# Minibinder swaps against an Actinomadura barstar domain protein

The target is a barstar (barnase inhibitor) domain-containing protein from Actinomadura, possibly represented here by a single domain. Its site spans helices, strands and loops, mixing aromatic and aliphatic side chains with polar ones.

Target sequence: MHTDDDIAALTARVIDECGALVIMKADPSDTDDLVRRLDRDLDAAFGDESTEVTVRMVLGSACTTAARAIEHFVAALQLPYAATRGWTDFGEALNDRSTNAECIVITEATQLLKHEDYDLWQELIDGLGPHDHRSGCLYRGWRTLVLIDTEFRWNEWVFNSAHHAPPTPTNP

Starting 68-residue minibinder: PYEKYLKSKNKENRMLGHAFMFTLAMIKGGLLTKEEIREILKILEKYKGNEVAEEMYKTLEEILKEMQ

Backbone model:
Amino acid sequence: MHTDDDIAALTARVIDECGALVIMKADPSDTDDLVRRLDRDLDAAFGDESTEVTVRMVLGSACTTAARAIEHFVAALQLPYAATRGWTDFGEALNDRSTNAECIVITEATQLLKHEDYDLWQELIDGLGPHDHRSGCLYRGWRTLVLIDTEFRWNEWVFNSAHHAPPTPTNP
Amino acid sequence: PYEKYLKSKNKENRMLGHAFMFTLAMIKGGLLTKEEIREILKILEKYKGNEVAEEMYKTLEEILKEMQ
């Protein structure tokens, strides 16, 4: 009733929200099984030939810097070699990928780019998610980003994932 | 609601748009209590006059009403 119910709830959110972004608390020790079960359940839910879903996994704690993120996302998303040349080329490769239905799961997600400026973190999130390139509908050329960690603290994570203070207002 | 702000040329609007997106995702995931949402509303008051912050504020107020 525990892990099985949590997986079903995640799958329903991915299917139901037409959303680019799902945030979930989970123990890191269970993430491989969670990703395998998500992949299976999405295949079952979208199992006709016109909706082939690709599930990719990236470990956020391996991606604390831009250079490490490039390495891991290029491998996980099978991006072309040109994407390894630097952040600009990596961003272009993210934007140019033509995956019709894609679910990217980032585990230990609060560690993602934690040693980088918040601007780089925003650029990565924008490049990964359909909110940047398409309507966020799960059934029609959608991309879903699933962020998993044991804890998400809004003030420290949402504004300050790279350990920066909340943004200073430009209109005082 | 936030999608139009994620590509804004105004840096503050982009940052607030992303915060809006992640806040809604956390609420849908059951990760925020009513008290935490009220704290977010107080933070948003620092951005009074900003169109993204005001839209986010209204949305979070409506969500609070529904959470009982």
């Amino acid at each position: 009733m525990h892990t099985d119910d949590d997986i079903a709830a995640l799958t329903a959110r991915v299917i139901d929200e037409c959303g680019a972004l799902v945030i979930m608390k989970a123990d890191p020790s269970d993430t491989d099984d969670l990703v395998r079960r998500l992949d299976r359940d999405l295949d079952a839910a979208f199992g006709d030939e016109s909706t082939e879903v690709t599930v990719r996994m990236v470990l956020g704690s391996a991606c604390t810097t831009a250079a490490r993120a490039i390495e891991h996302f290029v491998a996980a998303l099978q991006l072309p070699y040109a994407a390894t040349r630097g952040w600009t080329d990596f961003g272009e490769a993210l934007n140019d990928r033509s995956t019709n239905a894609e679910c990217i799961v980032i585990t230990e997600a609060t560690q993602l780019l934690k040693h980088e400026d918040y601007d780089l973190w925003q650029e990565l999130i924008d490049g990964l998610g359909p909110h940047d390139h398409r309507s966020g509908c799960l059934y029609r050329g959608w991309r879903t980003l699933v962020l998993i960690d044991t804890e998400f603290r809004w003030n420290e994570w949402v504004f300050n994932s790279a350990h920066h203070a909340p943004p200073t207002p430009t209109n005082p | 609601p936030y999608e139009k702000y994620l590509k804004s040329k105004n840096k503050e609007n982009r940052m607030l748009g992303h915060a809006f997106m992640f806040t809604l995702a956390m609420i849908k995931g059951g990760l925020l209590t009513k008290e935490e949402i009220r704290e977010i509303l107080k933070i948003l008051e620092k951005y009074k006059g900003n169109e993204v912050a005001e839209e986010m504020y209204k949305t979070l107020e409506e969500i609070l009403k529904e959470m009982q």

All structures and outcomes here come from computational prediction, and real binding may differ. Each candidate is compared with the reference, the best design up to that point.

## F22→R and Y47→K

This candidate underperforms by a wide margin in silico. Binder F22, in helix 1, lies among target L21, W121, I125, L147, W157 and V158, while Y47, in helix 2, has no consistent partner. The candidate cannot be placed reliably. Burying a charge in that hydrophobic pocket is a likely cause, though the swaps are not separated.

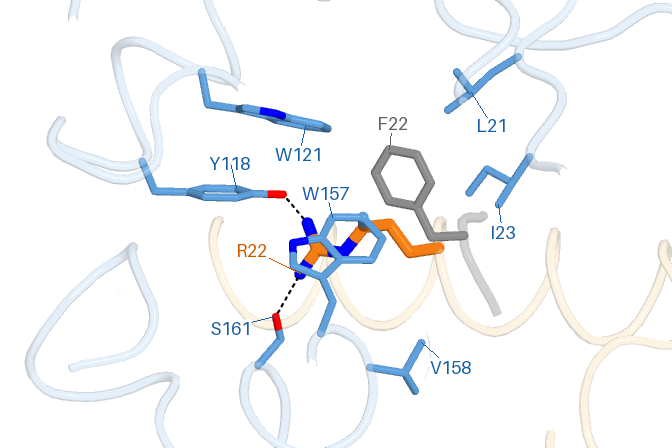
F22→R near target L21, W121, W157 and V158, with the old side chain gray, the new one orange and target residues blue. Dashes in these pictures mark polar contacts in a single prediction; the text counts only contacts that most of the models share.

## K46→A

Predicted binding is essentially unchanged, and the swap is not kept. The helix 2 lysine has no lasting contact, and alanine only grazes target P169 and N171. Binder L16 loses target F159, apparently at little cost.

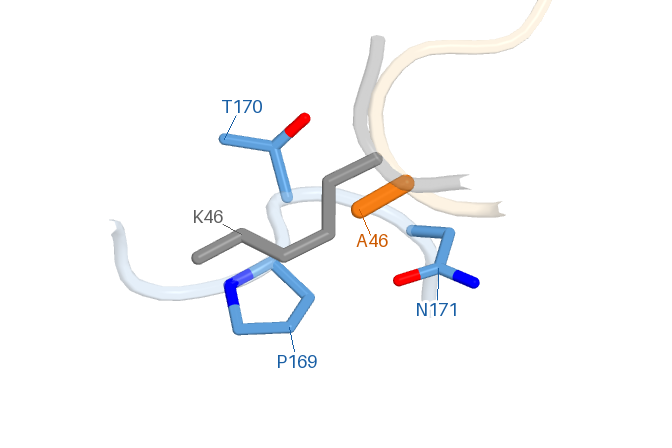
K46→A beside target P169, T170 and N171.

## M15→F

The candidate is a better predicted binder and becomes the reference. Methionine in helix 1 rests against target Y118. Phenylalanine keeps that contact and adds target A162, although binder A19 loses target F159. A broad, rigid ring plausibly covers this surface better than a flexible chain.

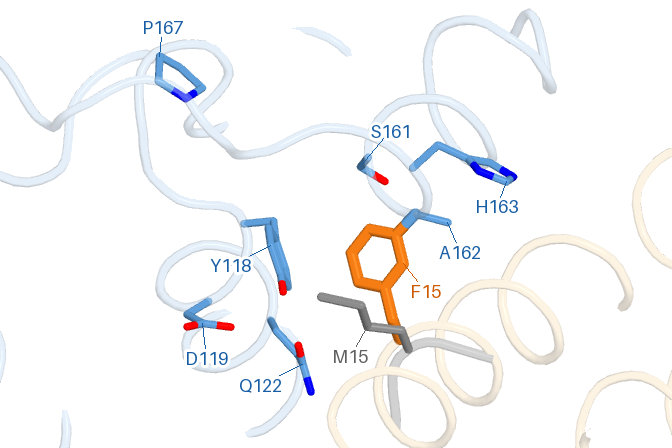
M15→F with target Y118, Q122, A162 and P167.

## F15→L and L31→N

Together these swaps give a much poorer predicted binder. Leucine at 15 gives up target Y118 and only brushes A162 and nearby residues. In the binder's loop, L31 sits against target I23, K25 and F152, whereas asparagine makes just glancing contacts. Both swaps reduce nonpolar contact, so either could be responsible.

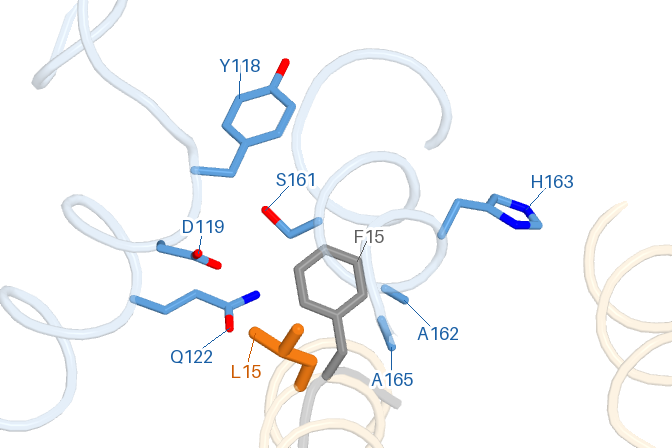
F15→L near target Y118, D119, Q122 and A162.

## F22→L and M26→Y

The pair falls far behind the reference in silico. Binder F22 occupies the pocket around target W121, and M26, a turn along helix 1, meets target I23, F152, W154 and W157. No dependable complex emerges for the candidate. Leucine may underfill its space or tyrosine may crowd its own.

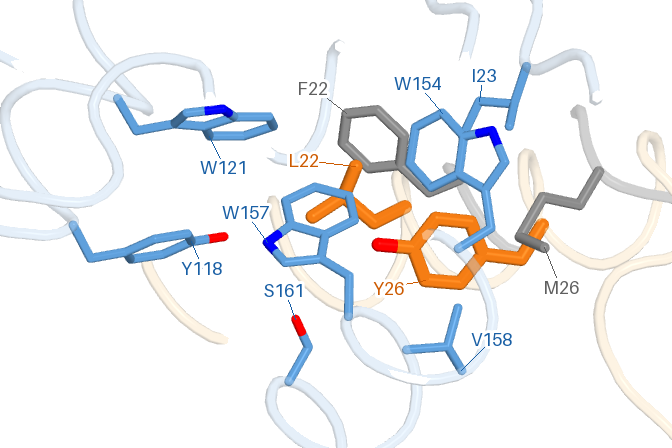
F22→L and M26→Y among target I23, W121, W154 and W157.

## I43→F

This candidate performs on par with the reference in silico and is set aside. Isoleucine in helix 2 contacts target W154 and F159; phenylalanine keeps W154 and trades F159 for P166. Binder E12, F15 and Y47 gain contacts with the target's C-terminal tail, without net benefit. Position 43 seems to accept either hydrophobic shape.

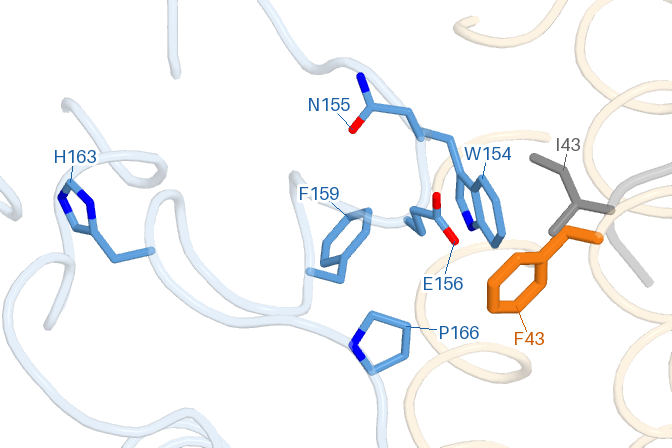
I43→F beside target W154, F159 and P166.

## F15→V and A25→R

Predicted binding is much poorer. Valine removes the ring that meets target Y118 and A162. Binder A25, in helix 1, nestles against target L21 and I23 and hydrogen-bonds to R13 through its backbone, so arginine could bring both crowding and charge repulsion. The candidate's position is too uncertain to tell which swap matters.

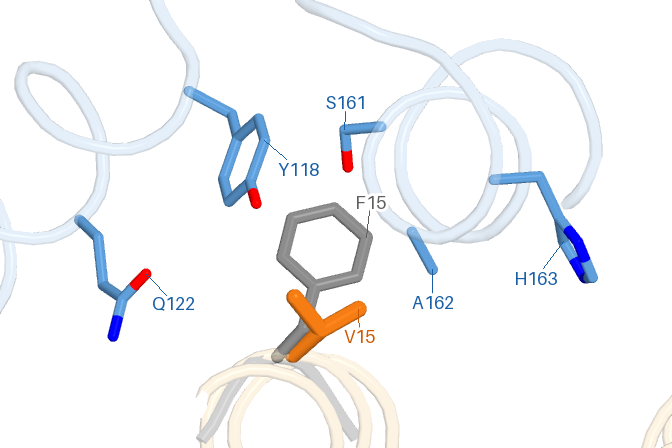
F15→V, with the variant laid onto the earlier design's pose, near target Y118, Q122 and A162.

## F15→S and G29→Q

The candidate underperforms heavily in silico. Serine replaces the contacts with target Y118 and A162 by a hydrogen bond to Q122. Glutamine, in helix 1, leans on target I23, which glycine only skims, and binder K28 ends up near the like-charged target R13. Lost ring contact, repulsion and removal of a glycine near the helix end may all contribute.

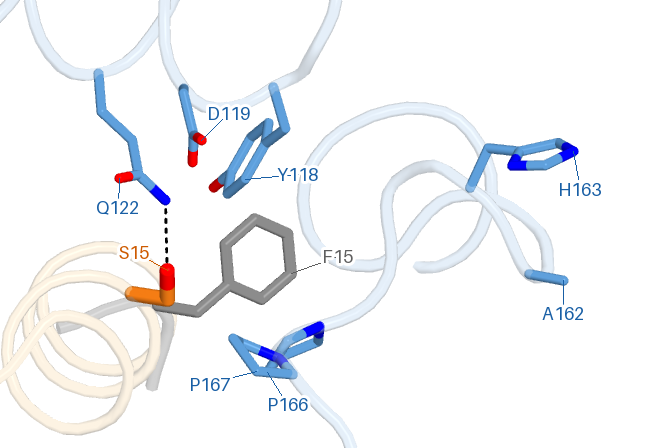
F15→S near target Y118, Q122 and A162.

## H18→F and L31→I

This pair outperforms the reference in silico, and both swaps carry forward. Histidine in helix 1 hydrogen-bonds to target Q122 and D126. Phenylalanine gives up those bonds and lies against W121, Q122 and I125. Isoleucine keeps leucine's partners, target I23, K25 and F152. Binder E12 and F15 also gain target P167, and F15 adds H164. The contacts suggest that nonpolar coverage at 18 is worth more than the hydrogen bonds, but neither swap is tested alone.

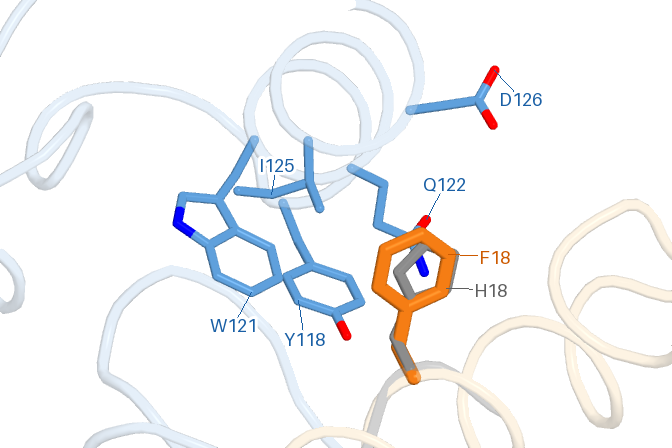
H18→F with target W121, Q122, I125 and D126.

## F22→M and M26→W

The result is a far poorer predicted binder. In the reference, these two binder residues cover adjoining hydrophobic patches, around target W121 and W154 respectively. The candidate finds no convincing placement. Tryptophan may be too bulky for the space methionine fills at 26, though the paired swap leaves this open.

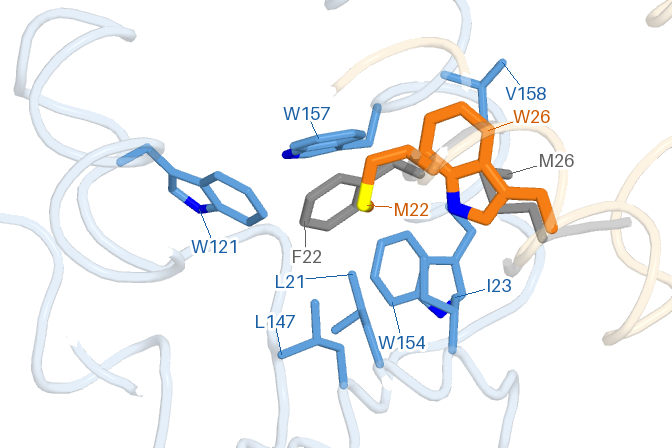
F22→M and M26→W among target I23, W121, W154 and W157.

## L32→E

On its own, this loop swap underperforms sharply in silico. Leucine lies against target W154, whereas glutamate hydrogen-bonds to N155. Binder T23 also loses its hydrogen bond to W154, and some tail contacts disappear. New contacts with target V158 and F159 do not compensate, suggesting that W154 needs a nonpolar neighbor here.

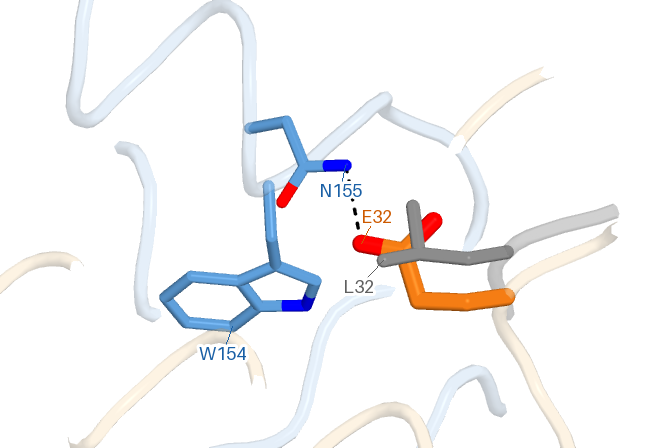
L32→E beside target W154 and N155.

## F15→M

Restoring methionine gives a poorer predicted binder. In the current reference, the ring spans target Y118, F159, H164, P166 and P167. Methionine retains only Y118 and F159, and binder E12 loses P167. The ring appears to bridge the target's body and tail.

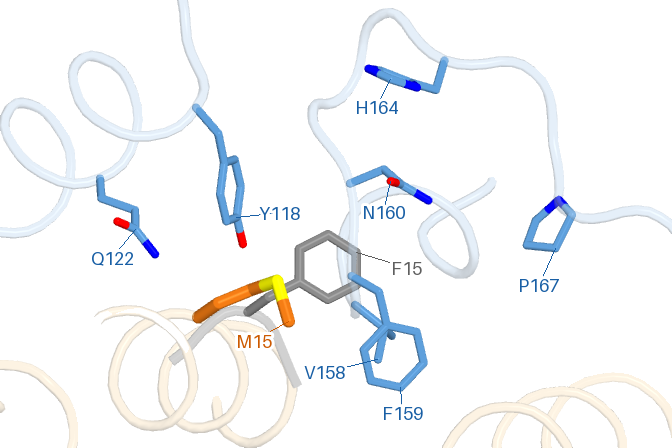
F15→M with target Y118, F159, H164 and P167.

## T23→V

The candidate drops well below the reference in silico. Threonine, in helix 1, both touches and hydrogen-bonds to target W154. Valine loses both interactions and only grazes V158. Binder E36 and E39 now meet W154, while E12 and Y47 lose target P167. Since valine is nearly the same size as threonine, the missing hydroxyl is the likely cause.

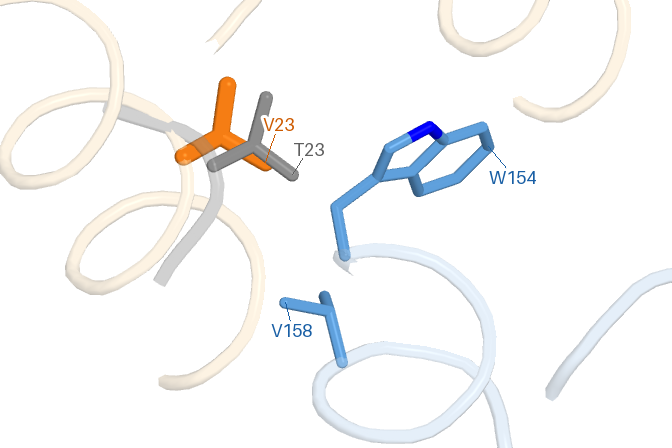
T23→V beside target W154 and V158.

## F18→I and T23→F

These swaps make a poorer predicted binder. Isoleucine keeps target Q122 but loses W121 and I125. Phenylalanine at 23 contacts target W154 and V158 without a hydrogen bond, and its bulk may partly offset that loss. New salt bridges, from binder K7 to target D132 and binder K28 to target E17, do not make up the difference.

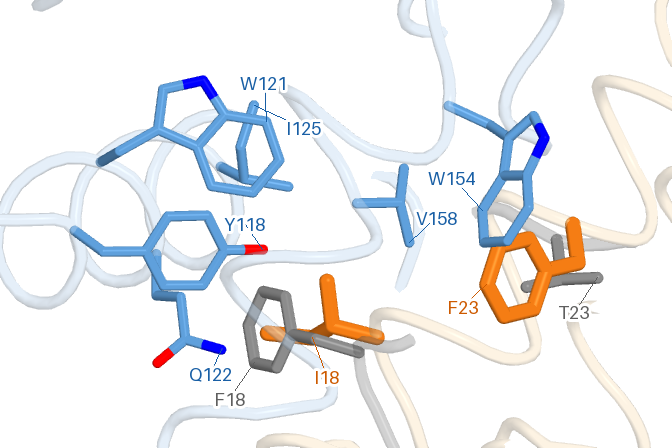
F18→I and T23→F with target W121, Q122, I125 and W154.

## L16→V and I43→P

In silico, the pair underperforms. Valine in helix 1 loses leucine's faint contact with target F159, while proline keeps isoleucine's partners, target W154 and F159. Those small changes explain little. Proline may distort helix 2, and valine also suits helices poorly, which could account for binder E12, F15 and F18 losing target P167, H164 and W121 respectively.

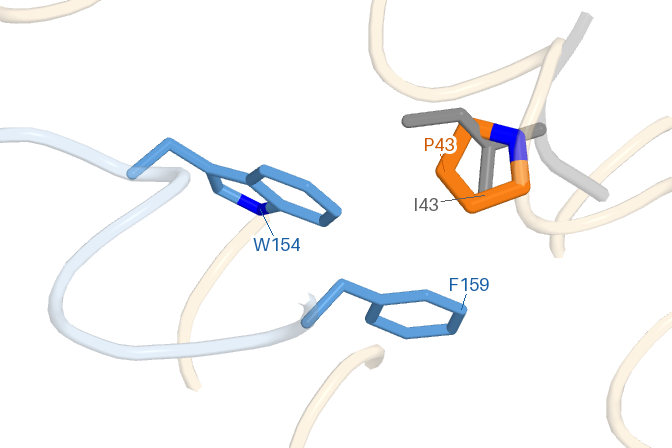
I43→P beside target W154 and F159.

## F15→A

Alanine yields a poorer predicted binder. Of the ring's partners it keeps only target F159, losing Y118 and the tail, and binder I43 loses F159. A methyl group presumably cannot bridge these surfaces.

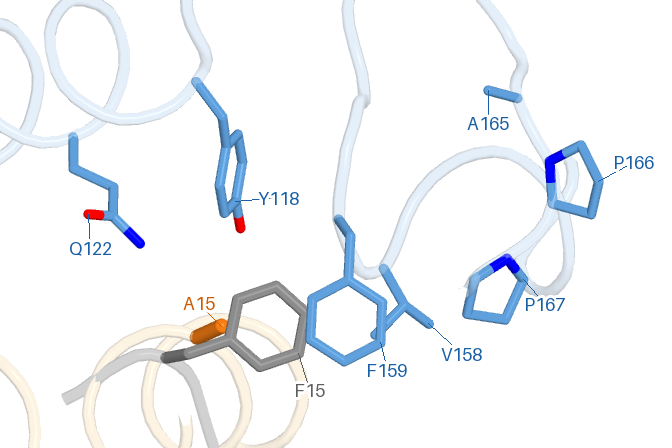
F15→A near target Y118, F159, P166 and P167.

## E12→R and F22→M

This candidate outperforms the reference in silico and replaces it. Arginine, in helix 1, keeps glutamate's contact with target P167 and adds a hydrogen bond to the T168 backbone. Binder K46 gains a backbone-to-backbone hydrogen bond with target T170. Methionine retains target W121, W157 and V158 but loses L21, I23 and L147. A firmer hold on the tail may explain the gain, though neither swap is isolated. Methionine's acceptability here also points toward M26→W as the earlier problem.

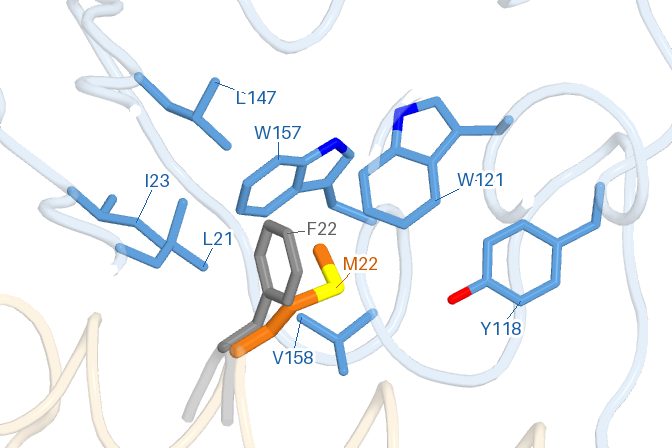
F22→M with target L21, W121, W157 and V158.

## What the target wants

The best design carries E12→R, M15→F, H18→F, F22→M and L31→I. It is a far better predicted binder than the start, with a confidently modelled interface.

Final sequence: PYEKYLKSKNKRNRFLGFAFMMTLAMIKGGILTKEEIREILKILEKYKGNEVAEEMYKTLEEILKEMQ

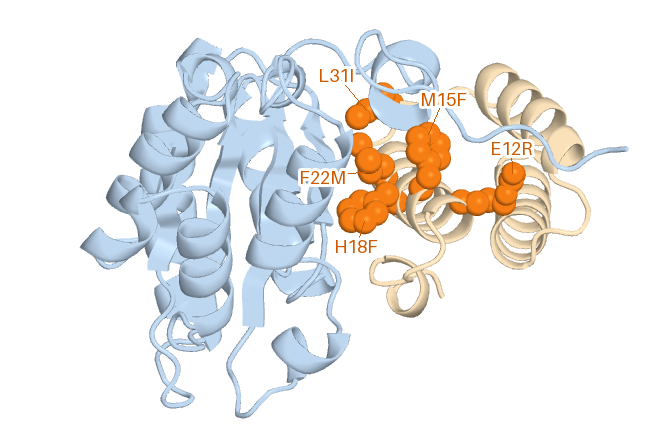
The final complex, with the target pale blue, the binder pale orange and side chains that differ from the start as orange spheres.

The predictions favor a largely hydrophobic face on helix 1. Binder position 15 does best with phenylalanine, linking target Y118 and F159 to the tail. Paired swaps support phenylalanine at 18, against target W121 and I125, and phenylalanine or methionine at 22. The favored designs keep a small alanine at 25, methionine at 26 and leucine or isoleucine at 31, all next to target I23.

Around target W154, the predictions favor the hydroxyl of binder T23, nonpolar L32 and a hydrophobic residue at 43, with I40 alongside. At the edges, binder R12 and residues 46–48 hydrogen-bond to the target's tail, while the unvaried K11 and K28 pair with target D119 and E17.

The clearest things to avoid are smaller side chains at 15, valine at 23 and glutamate at 32. Arginine at 22 or 25, large aromatics at 26, asparagine at 31 and proline in helix 2 also look unfavorable, although each appears only alongside another swap.